# Fitting an antibody to a DUF2642 protein

The target is a DUF2642 domain-containing protein from Geomicrobium: MIIINFWRRWLNWLCKGSFRRLLKRLKEQSVEVTTPFGVTSGTLVAVRKDYIVVIENSERQVLIAIRKIETIQSVS

The starting design is an antibody Fv with heavy and light variable domains: VH: EVQLQQSGAELVRAGSSVKMSCKASGYTSTNASYNWVKQRPGQGLEWIGYIEVESGETKYNEKFKGKTTLTVDKSSSTAYMQLRSLTSEDSAVYFCARKELRPGKGIEIYWGQGTTLTVSS VL: DIQMTQTTSSLSASLGDRVTISCRASQDIHGFLNWYQQKPDGTVSLLIYYTDLLQSGVPSRFSGSGSGTDYSLTISNLEQEDIATYFCQQTFTDPRTFGGGTKLEIK

This is the structural model for those sequences.
């Protein structure tokens, strides 16, 4: 029981790091990001420790918490 | 490559208005805005505001509200800035900058050469 | 308003040098910082947006770094054409504010 909970926490931490590395490969690409709050479409310009930066248009930039991302896909 | 050509230097009387232009060519995206910047000698740079090409949406630095009107003519690819009720404090070089969102690449910003405004009493 | 400070107003360096220009924000700007170059003839161009993203056509000897309130522009292998004044600008909140500039000279 306790060992299983430890390994589940460890695996969750590793998956978070892996997801962040995948996000970095999407930098400078057009993306569609789905969160519980809705869908954001734009150019992924930065991946930080806890959030990403998406530019929707020339004057609008959106910070999206990585833990709130449900899906992200590259669009052309 | 995107190029911006601004209108020529202006010498105007205090209390009058002036309208300067910024013509763009060679752009690849209409997802763009024009930002305007004031440069006075020894005073550095001040952001005036922007106008978004497709929507016509404007945003002004509060310091320049009432002083400034930004417009864009999409058919001629020309942005305009009008300054009203001119004083000597308005003497400066004024830049336009076209900010484009390039799909999949991010932001590109291109500057005009500047327009010198001299306000005489 | 967010105040942007470039404490070094003038800097001299030799060709081939590595030069670092600093910029500090009065509060956290979350990486929303651009670097501009103004040549002696008055021409302005973007070098870097969002801390470290180079505009197309900018030589790779230019790089940016920083987080929070502290940011820097680094020019490696300094060339004659790099004689200019360098401005930072925060774009996190309006009004978008500029630093006072750092004039770079080649000795």
């Amino acid at each position: 029981m306790i060992i299983i909970n430890f390994w589940r926490r460890w695996l969750n931490w590793l998956c978070k790091g892996s997801f962040r590395r995948l996000l970095k490969r999407l930098k400078e690409q057009s993306v569609e990001v789905t969160t519980p709050f809705g869908v954001t479409s734009g150019t992924l310009v930065a991946v930080r420790k806890d959030y990403i930066v998406v530019i929707e248009n020339s004057e609008r930039q959106v910070l999206i918490a990585i833990r709130k991302i449900e899906t992200i896909q590259s669009v052309s | 490559e995107v190029q911006l050509q601004q209108s020529g230097a202006e010498l105007v009387r205090a209390g009058s208005s002036v309208k300067m232009s910024c013509k763009a060519s060679g752009y690849t995206s209409t997802n763009a805005s024009y930002n305007w910047v004031k440069q006075r000698p020894g005073q550095g740079l001040e952001w005036i505001g922007y106008i978004e090409v497709e929507s016509g949406e404007t945003k002004y630095n509060e310091k320049f509200k009432g002083k400034t009107t930004l417009t864009v003519d999409k058919s001629s690819s020309t942005a305009y800035m009008q300054l009203r009720s001119l004083t000597s404090e308005d003497s400066a070089v004024y830049f336009c900058a076209r900010k484009e969102l390039r799909p999949g690449k991010g932001i590109e910003i291109y500057w005009g050469q500047g327009t010198t405004l001299t306000v005489s009493s | 308003d967010i105040q942007m400070t470039q404490t070094t107003s003038s800097l001299s360096a030799s060709l081939g040098d590595r030069v670092t220009i600093s910029c500090r924000a009065s509060q956290d700007i979350h990486g929303f910082l651009n670097w501009y170059q103004q040549k002696p003839d008055g021409t302005v161009s973007l070098l870097i947006y969002y801390t470290d993203l180079l505009q197309s056509g900018v030589p790779s000897r230019f790089s940016g770094s920083g987080s929070g309130t502290d940011y820097s522009l680094t020019i490696s292998n300094l060339e004659q054409e790099d004689i200019a004044t360098y401005f930072c600008q925060q774009t996190f909140t309006d009004p978008r504010t500029f630093g006072g500039g750092t004039k770079l000279e080649i000795k």

All structures and binding effects here come from prediction, not from laboratory tests. Numbering runs sequentially along each chain. Antibody residues are marked heavy or light, and all others belong to the target.

The starting design gathers around the target's N57–S58 loop and neighboring E59. Heavy K99 and light R96 form salt bridges with E59, heavy S33 and N35 hydrogen-bond to it, and heavy Y50 rests against it. On the adjacent strands, heavy L101 and I107 cover I55, while light F32 meets Q61 and L63. Each trial is compared with the reference, the best design so far.

## Around the heavy chain loops

Problem: What comes of heavy E to N at position 52, G to N at 104 and G to R at 106, with light L to Y at 53?

Solution: Predicted affinity is about the same, so the starting design remains the reference. Heavy R106 gains a salt bridge with E28, and light Y53 adds packing there. Heavy N104, however, loses the glycine's backbone hydrogen bond to S30, so gains and losses may cancel.

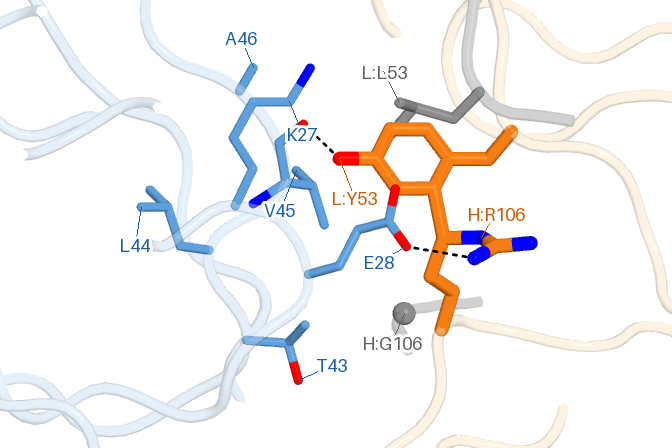
Light L to Y at 53 and heavy G to R at 106 near E28 and V45, with old side chains gray, new ones orange and target residues blue. Only one of the repeated predictions is pictured each time, with dashes for its possible hydrogen bonds; the text counts only contacts that most of the models share.

Problem: Do heavy T to L at position 28 and light Q to R at 55 matter?

Solution: Predicted binding is essentially unchanged, and neither replacement is kept. Neither position holds a lasting target contact before or after.

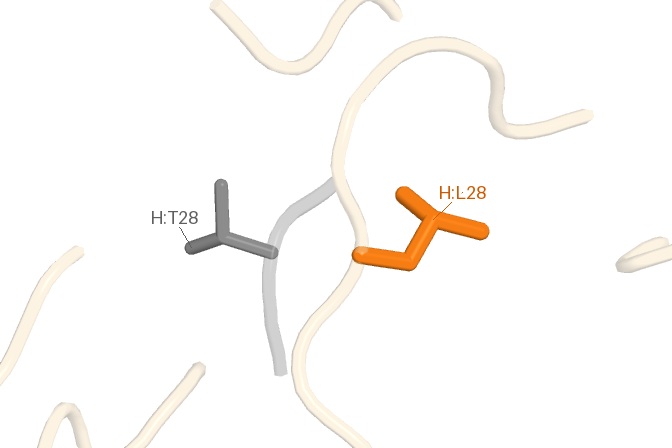
Heavy T to L at 28, with the old binder overlaid on the new pose and no target residue close enough to draw.

Problem: What about heavy A to G at position 32, S to K at 33 and K to R at 105, plus light Y to N at 49?

Solution: Predicted affinity is lower, with no reliable pose, and the set is dropped. Heavy S33 hydrogen-bonds to S58 and E59 in the reference, where the other replaced residues only graze the target. A long lysine may not fit the serine's niche.

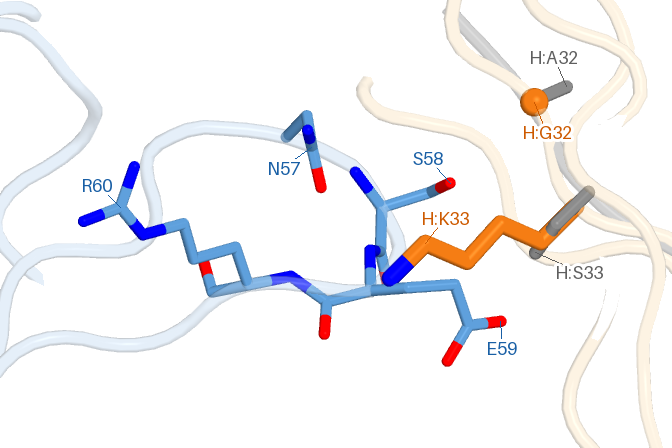
Heavy S to K at 33 and A to G at 32, overlaid on the earlier pose beside S58 and E59.

Problem: How do heavy L to K at position 101 and I to V at 107 fare with light F to L at 32 and L to F at 53?

Solution: Predicted affinity holds about level, and the reference stays. Heavy K101 keeps the leucine's packing and adds a hydrogen bond to T43, while light F53 reaches K27. Possibly offsetting this, the smaller heavy V107 and light L32 let go of I55 and L63, respectively.

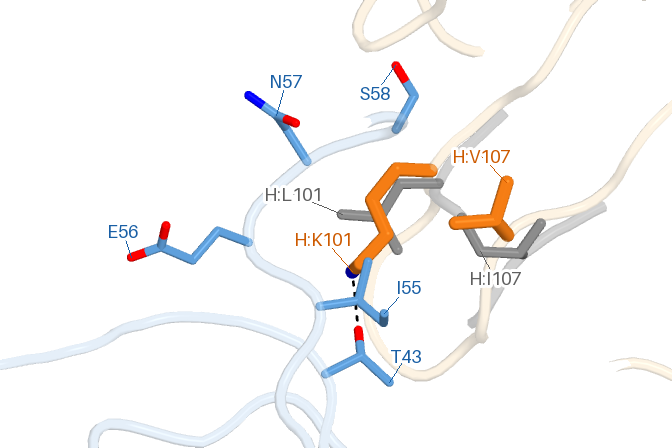
Heavy L to K at 101 and I to V at 107 beside T43, I55 and S58.

## The light chain face and its neighbors

Problem: What follows from light H to E at position 30, G to Y at 31 and L to N at 53?

Solution: Predicted affinity increases, and this becomes the reference. Light E30 hydrogen-bonds to Y51, which the histidine only brushed. Light Y31 packs against and hydrogen-bonds to R48, where glycine offered nothing. Light N53 trades packing on V45 for a hydrogen bond to K27.

Polar groups seem to suit this polar rim, though no replacement can take sole credit. The heavy chain also shifts, with heavy E52 now bonding to the E59 backbone.

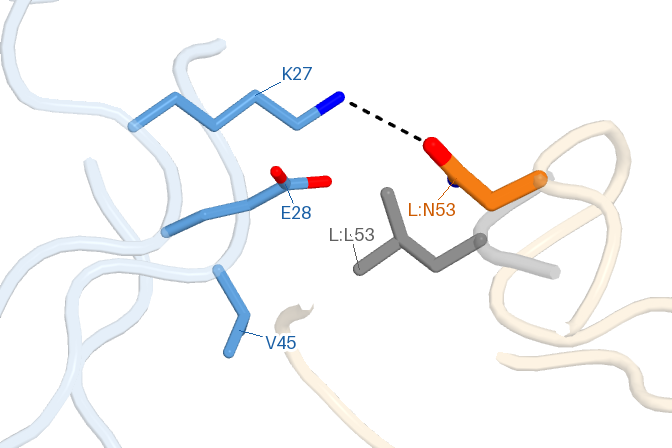
Light L to N at 53 beside K27, E28 and V45.

Problem: What happens with heavy N to Y at position 35 and Y to V at 50, plus light Y to F at 50?

Solution: Predicted binding is much weaker, the pose is uncertain, and the set is discarded. In the reference, heavy N35 hydrogen-bonds to E59 and heavy Y50 packs against it, so resizing both could distort that pocket. Light position 50 keeps the kind of ring that lay against A46 and R48, making it a less obvious suspect.

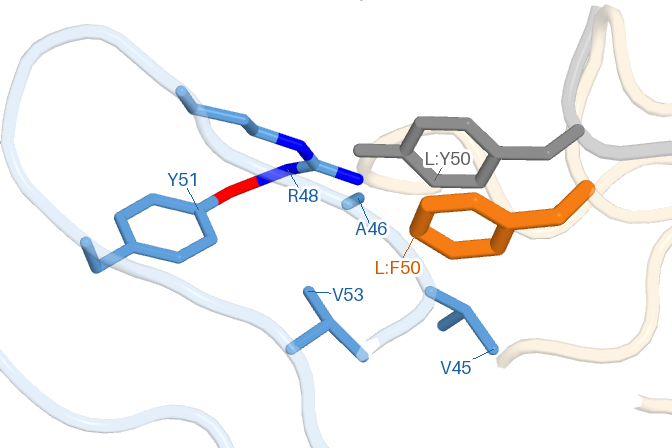
Light Y to F at 50 near A46 and R48.

Problem: How does the complex respond to heavy R to Q at position 102, with light Y to K at 31 and F to Y at 32?

Solution: Predicted affinity decreases sharply, without a dependable pose, so the reference stands. Light K31 would put a positive charge where tyrosine engages the positive R48. Light Y32 adds a hydroxyl to a ring that packs against V53 and Q61. Either could be costly, while heavy R102 has little contact to lose.

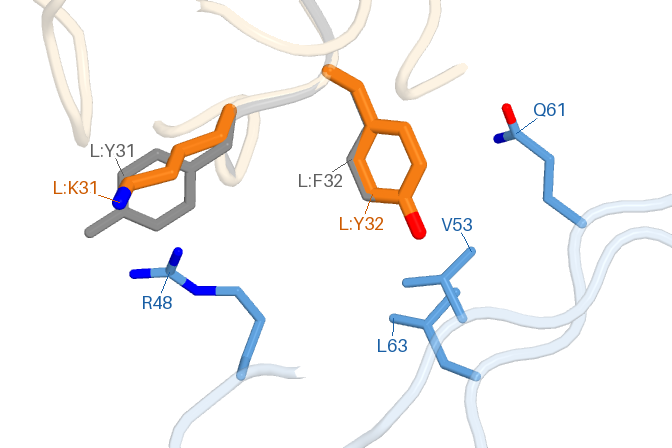
Light F to Y at 32 and Y to K at 31, overlaid on the earlier pose near R48, V53 and Q61.

Problem: What do heavy G to T at position 104 and light F to P at 32 do?

Solution: The pair is predicted to destabilize the complex greatly and is dropped, with no trustworthy pose. Heavy G104 bonds to E28 backbone to backbone, which branched threonine might hinder, although asparagine was tolerated here in the first trial. Proline removes the light F32 ring and constrains its loop.

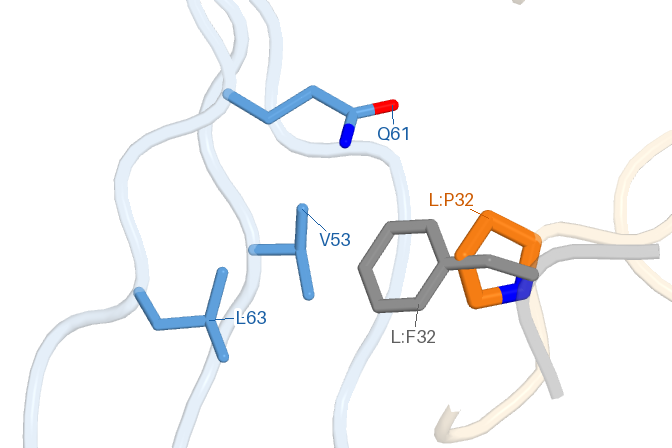
Light F to P at 32, overlaid on the earlier pose near V53, Q61 and L63.

Problem: Where do heavy E to K at position 54 and light Y to L at 50 lead?

Solution: Predicted binding is stronger, and both enter the reference. Light L50 packs on V45 instead of A46 and R48, a plausible match of aliphatic side chains. Heavy E52 gains a hydrogen bond to S58, while light Y31 loses its bond to R48. Heavy position 54 makes no lasting contact either way, though its charge reversal could contribute.

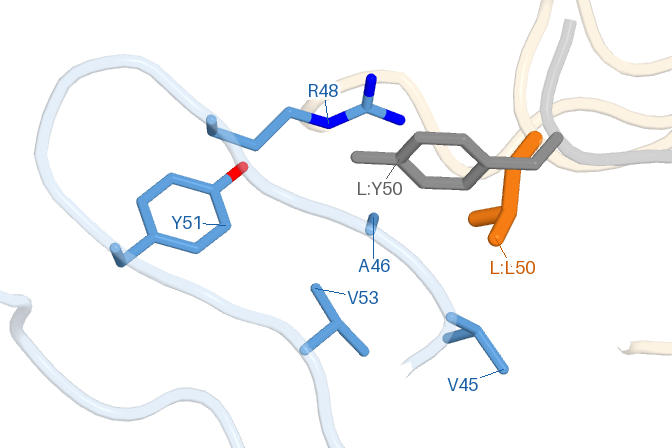
Light Y to L at 50 among V45, A46 and R48.

Problem: And heavy R to E at position 102 with light L to S at 50?

Solution: Predicted affinity is far lower, and neither is kept. Light S50 loses V45, probably being too short and polar. Heavy E102 gives up a faint contact with E28, which may repel it. Heavy E52 also loses its hydrogen bonds to S58 and E59, and a new salt bridge from heavy E57 to R60 does not compensate.

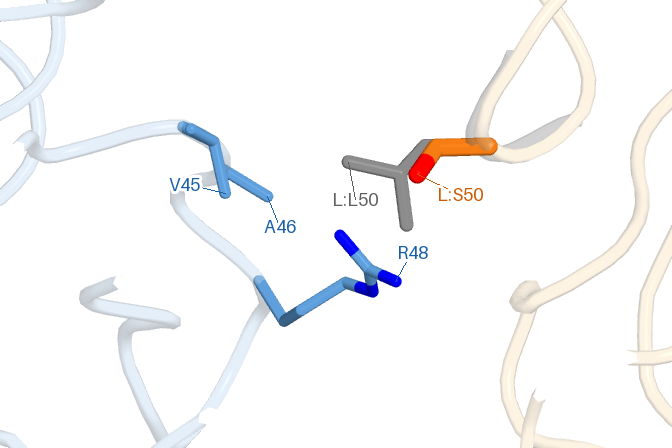
Light L to S at 50 near V45, A46 and R48.

## The S58 loop and the I55 patch

Problem: What is the effect of heavy E to D at position 52 and G to S at 106?

Solution: Predicted affinity decreases, so the reference is unchanged. Heavy D52 still bonds to S58 but loses both packing on E59 and the bond to its backbone. Heavy position 106 only skims E28 either way, so aspartate's shorter reach is the likelier cause.

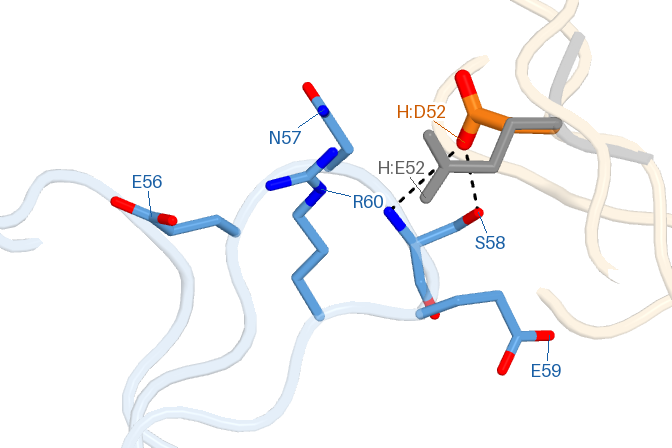
Heavy E to D at 52 beside S58 and E59.

Problem: What results from heavy A to P at position 32, L to K at 101 and G to N at 106, with light R to K at 96?

Solution: Predicted binding is much weaker, and the set is dropped. Heavy P32, lacking an amide hydrogen, loses alanine's backbone bond to S58. Heavy K101 leaves I55 and S58 for a salt bridge with E28, whereas in the fourth trial it kept I55 and was tolerated. These losses seem to outweigh heavy N106 packing on E28 and light K96 preserving the E59 salt bridge.

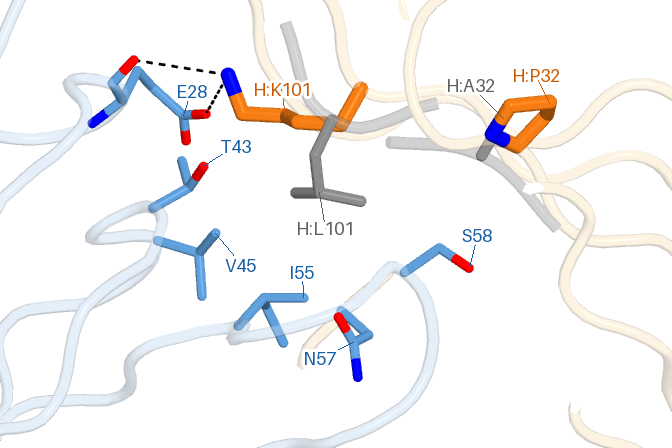
Heavy L to K at 101 and A to P at 32 near E28, I55 and S58.

Problem: How about heavy A to E at position 32, L to I at 101 and I to V at 107, with light Y to N at 49?

Solution: Predicted affinity barely moves, and the reference stays. Heavy E32 keeps the backbone bond to S58, and heavy I101 covers T43, I55 and S58 as leucine does. Heavy V107 loosens from V45 and I55, and light N49 loses a marginal contact with E28, with little apparent net cost.

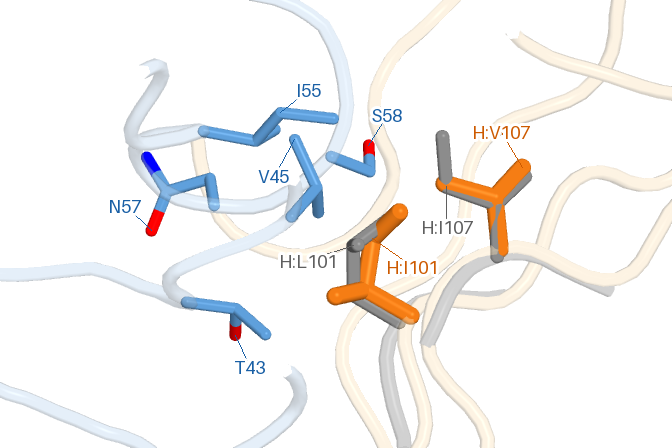
Heavy L to I at 101 and I to V at 107 near T43, V45 and I55.

## CDR-H3 and the E59 pocket

Problem: What do heavy N to H at position 35, R to I at 102 and P to E at 103 bring, alongside light D to G at 94?

Solution: Predicted affinity is higher, making this the reference. Where proline only grazed E28, heavy E103 packs against Q29 and S30 and hydrogen-bonds to the S30 side chain and backbone. That is the likeliest gain, though it is not tested alone. Heavy H35 preserves the bond to E59, heavy I102 stays marginal, and light position 94 still has no steady contact.

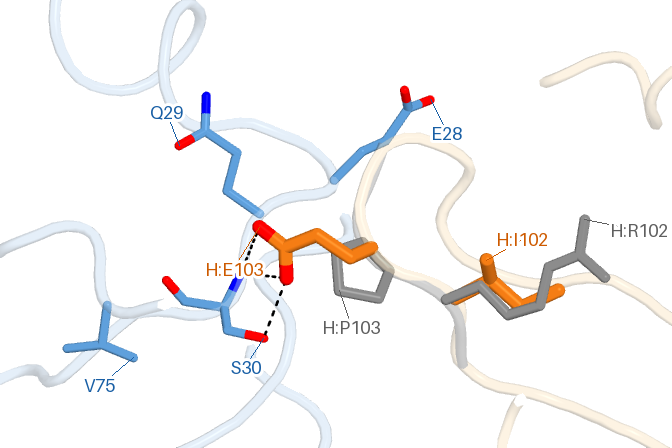
Heavy P to E at 103 and R to I at 102 beside E28, Q29 and S30.

Problem: What happens with heavy L to R at position 101, plus light E to Q at 30 and F to K at 32?

Solution: Predicted affinity decreases steeply, no pose is convincing, and the reference holds. Heavy L101 covers I55, and light F32 covers V53 and L63, so charging both may spoil the hydrophobic packing. Light Q30 could in principle keep the bond to Y51.

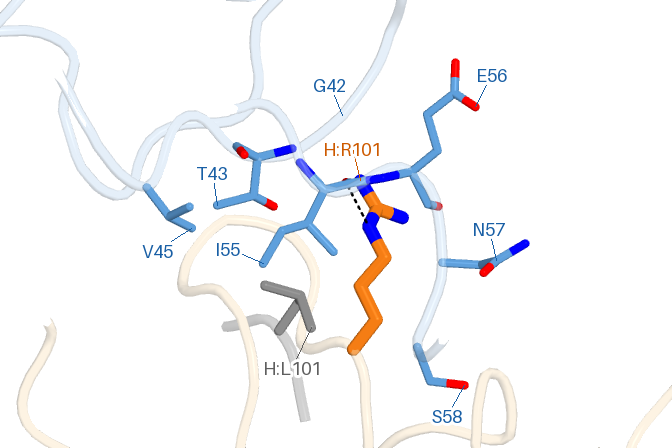
Heavy L to R at 101 near T43, I55 and S58.

Problem: How do heavy S to T at position 33, Y to L at 50 and E to D at 103 fare with light F to L at 32?

Solution: They are predicted to destabilize the complex substantially and are not kept. Heavy T33 and L50 retain their predecessors' contacts, but the shorter heavy D103 loses Q29 and the bonds to S30. Light L32 keeps Q61 while releasing V53 and L63. That replacement was tolerated in the fourth trial, so the lost S30 bonds may matter more.

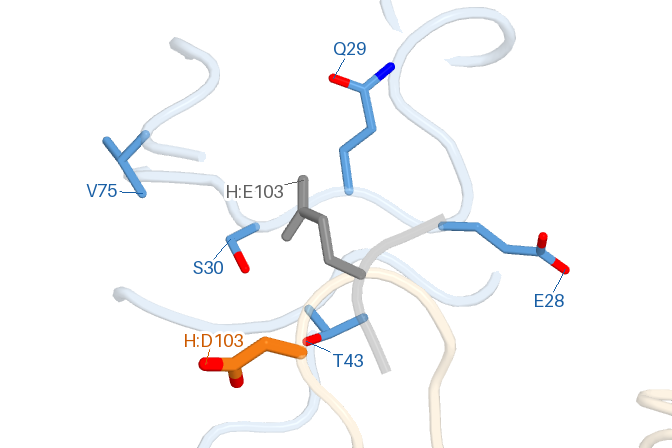
Heavy E to D at 103 beside Q29, S30 and T43.

Problem: What comes of heavy E to R at position 52 and K to R at 99, with light F to L at 32?

Solution: Predicted binding is far weaker, and the reference stays. Heavy R52 packs against N57 and E59 but loses glutamate's hydrogen bonds, plausibly because arginine cannot accept them. Heavy R99 keeps the E59 salt bridge without the lysine's packing there. Light L32 again retains only Q61, and heavy S33 loses its bond to S58.

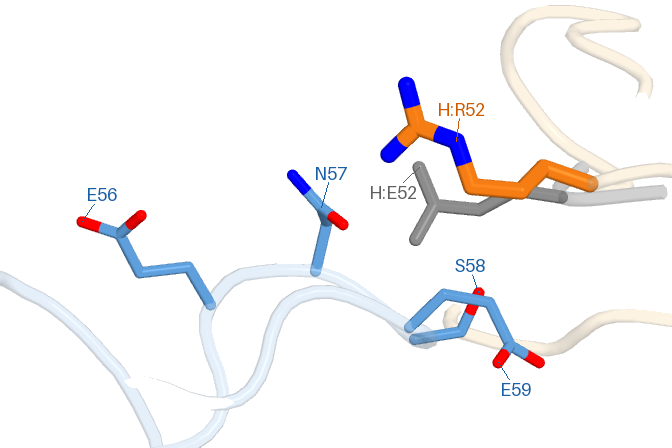
Heavy E to R at 52 beside N57, S58 and E59.

## What this target wants

The best design combines the replacements from trials 5, 9 and 14, with a confidently modelled interface and much higher predicted affinity than the start: VH: EVQLQQSGAELVRAGSSVKMSCKASGYTSTNASYHWVKQRPGQGLEWIGYIEVKSGETKYNEKFKGKTTLTVDKSSSTAYMQLRSLTSEDSAVYFCARKELIEGKGIEIYWGQGTTLTVSS VL: DIQMTQTTSSLSASLGDRVTISCRASQDIEYFLNWYQQKPDGTVSLLIYLTDNLQSGVPSRFSGSGSGTDYSLTISNLEQEDIATYFCQQTFTGPRTFGGGTKLEIK

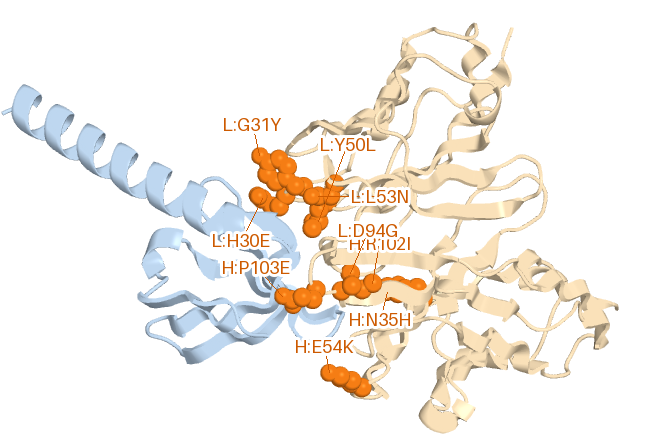
The final complex, target pale blue and binder pale orange, with side chains that differ from the start as orange spheres.

The predictions favor surrounding E59 with positive charges at heavy 99 and light 96, hydrogen-bonding side chains at heavy 33 and 35, and tyrosine at heavy 50. They favor glutamate's reach at heavy 52 for the S58 loop and at heavy 103 for S30.

On the strands, they favor aliphatic residues at heavy 101, heavy 107 and light 50 over I55 and V45, and phenylalanine at light 32. At the rim, light E30, Y31 and N53 suit Y51, R48 and K27.

Though inferred from combined replacements, the things to avoid are shortening those heavy chain glutamates, putting proline at position 32 of either chain, crowding the E59 pocket, and trading hydrophobic packing for charged or small polar groups.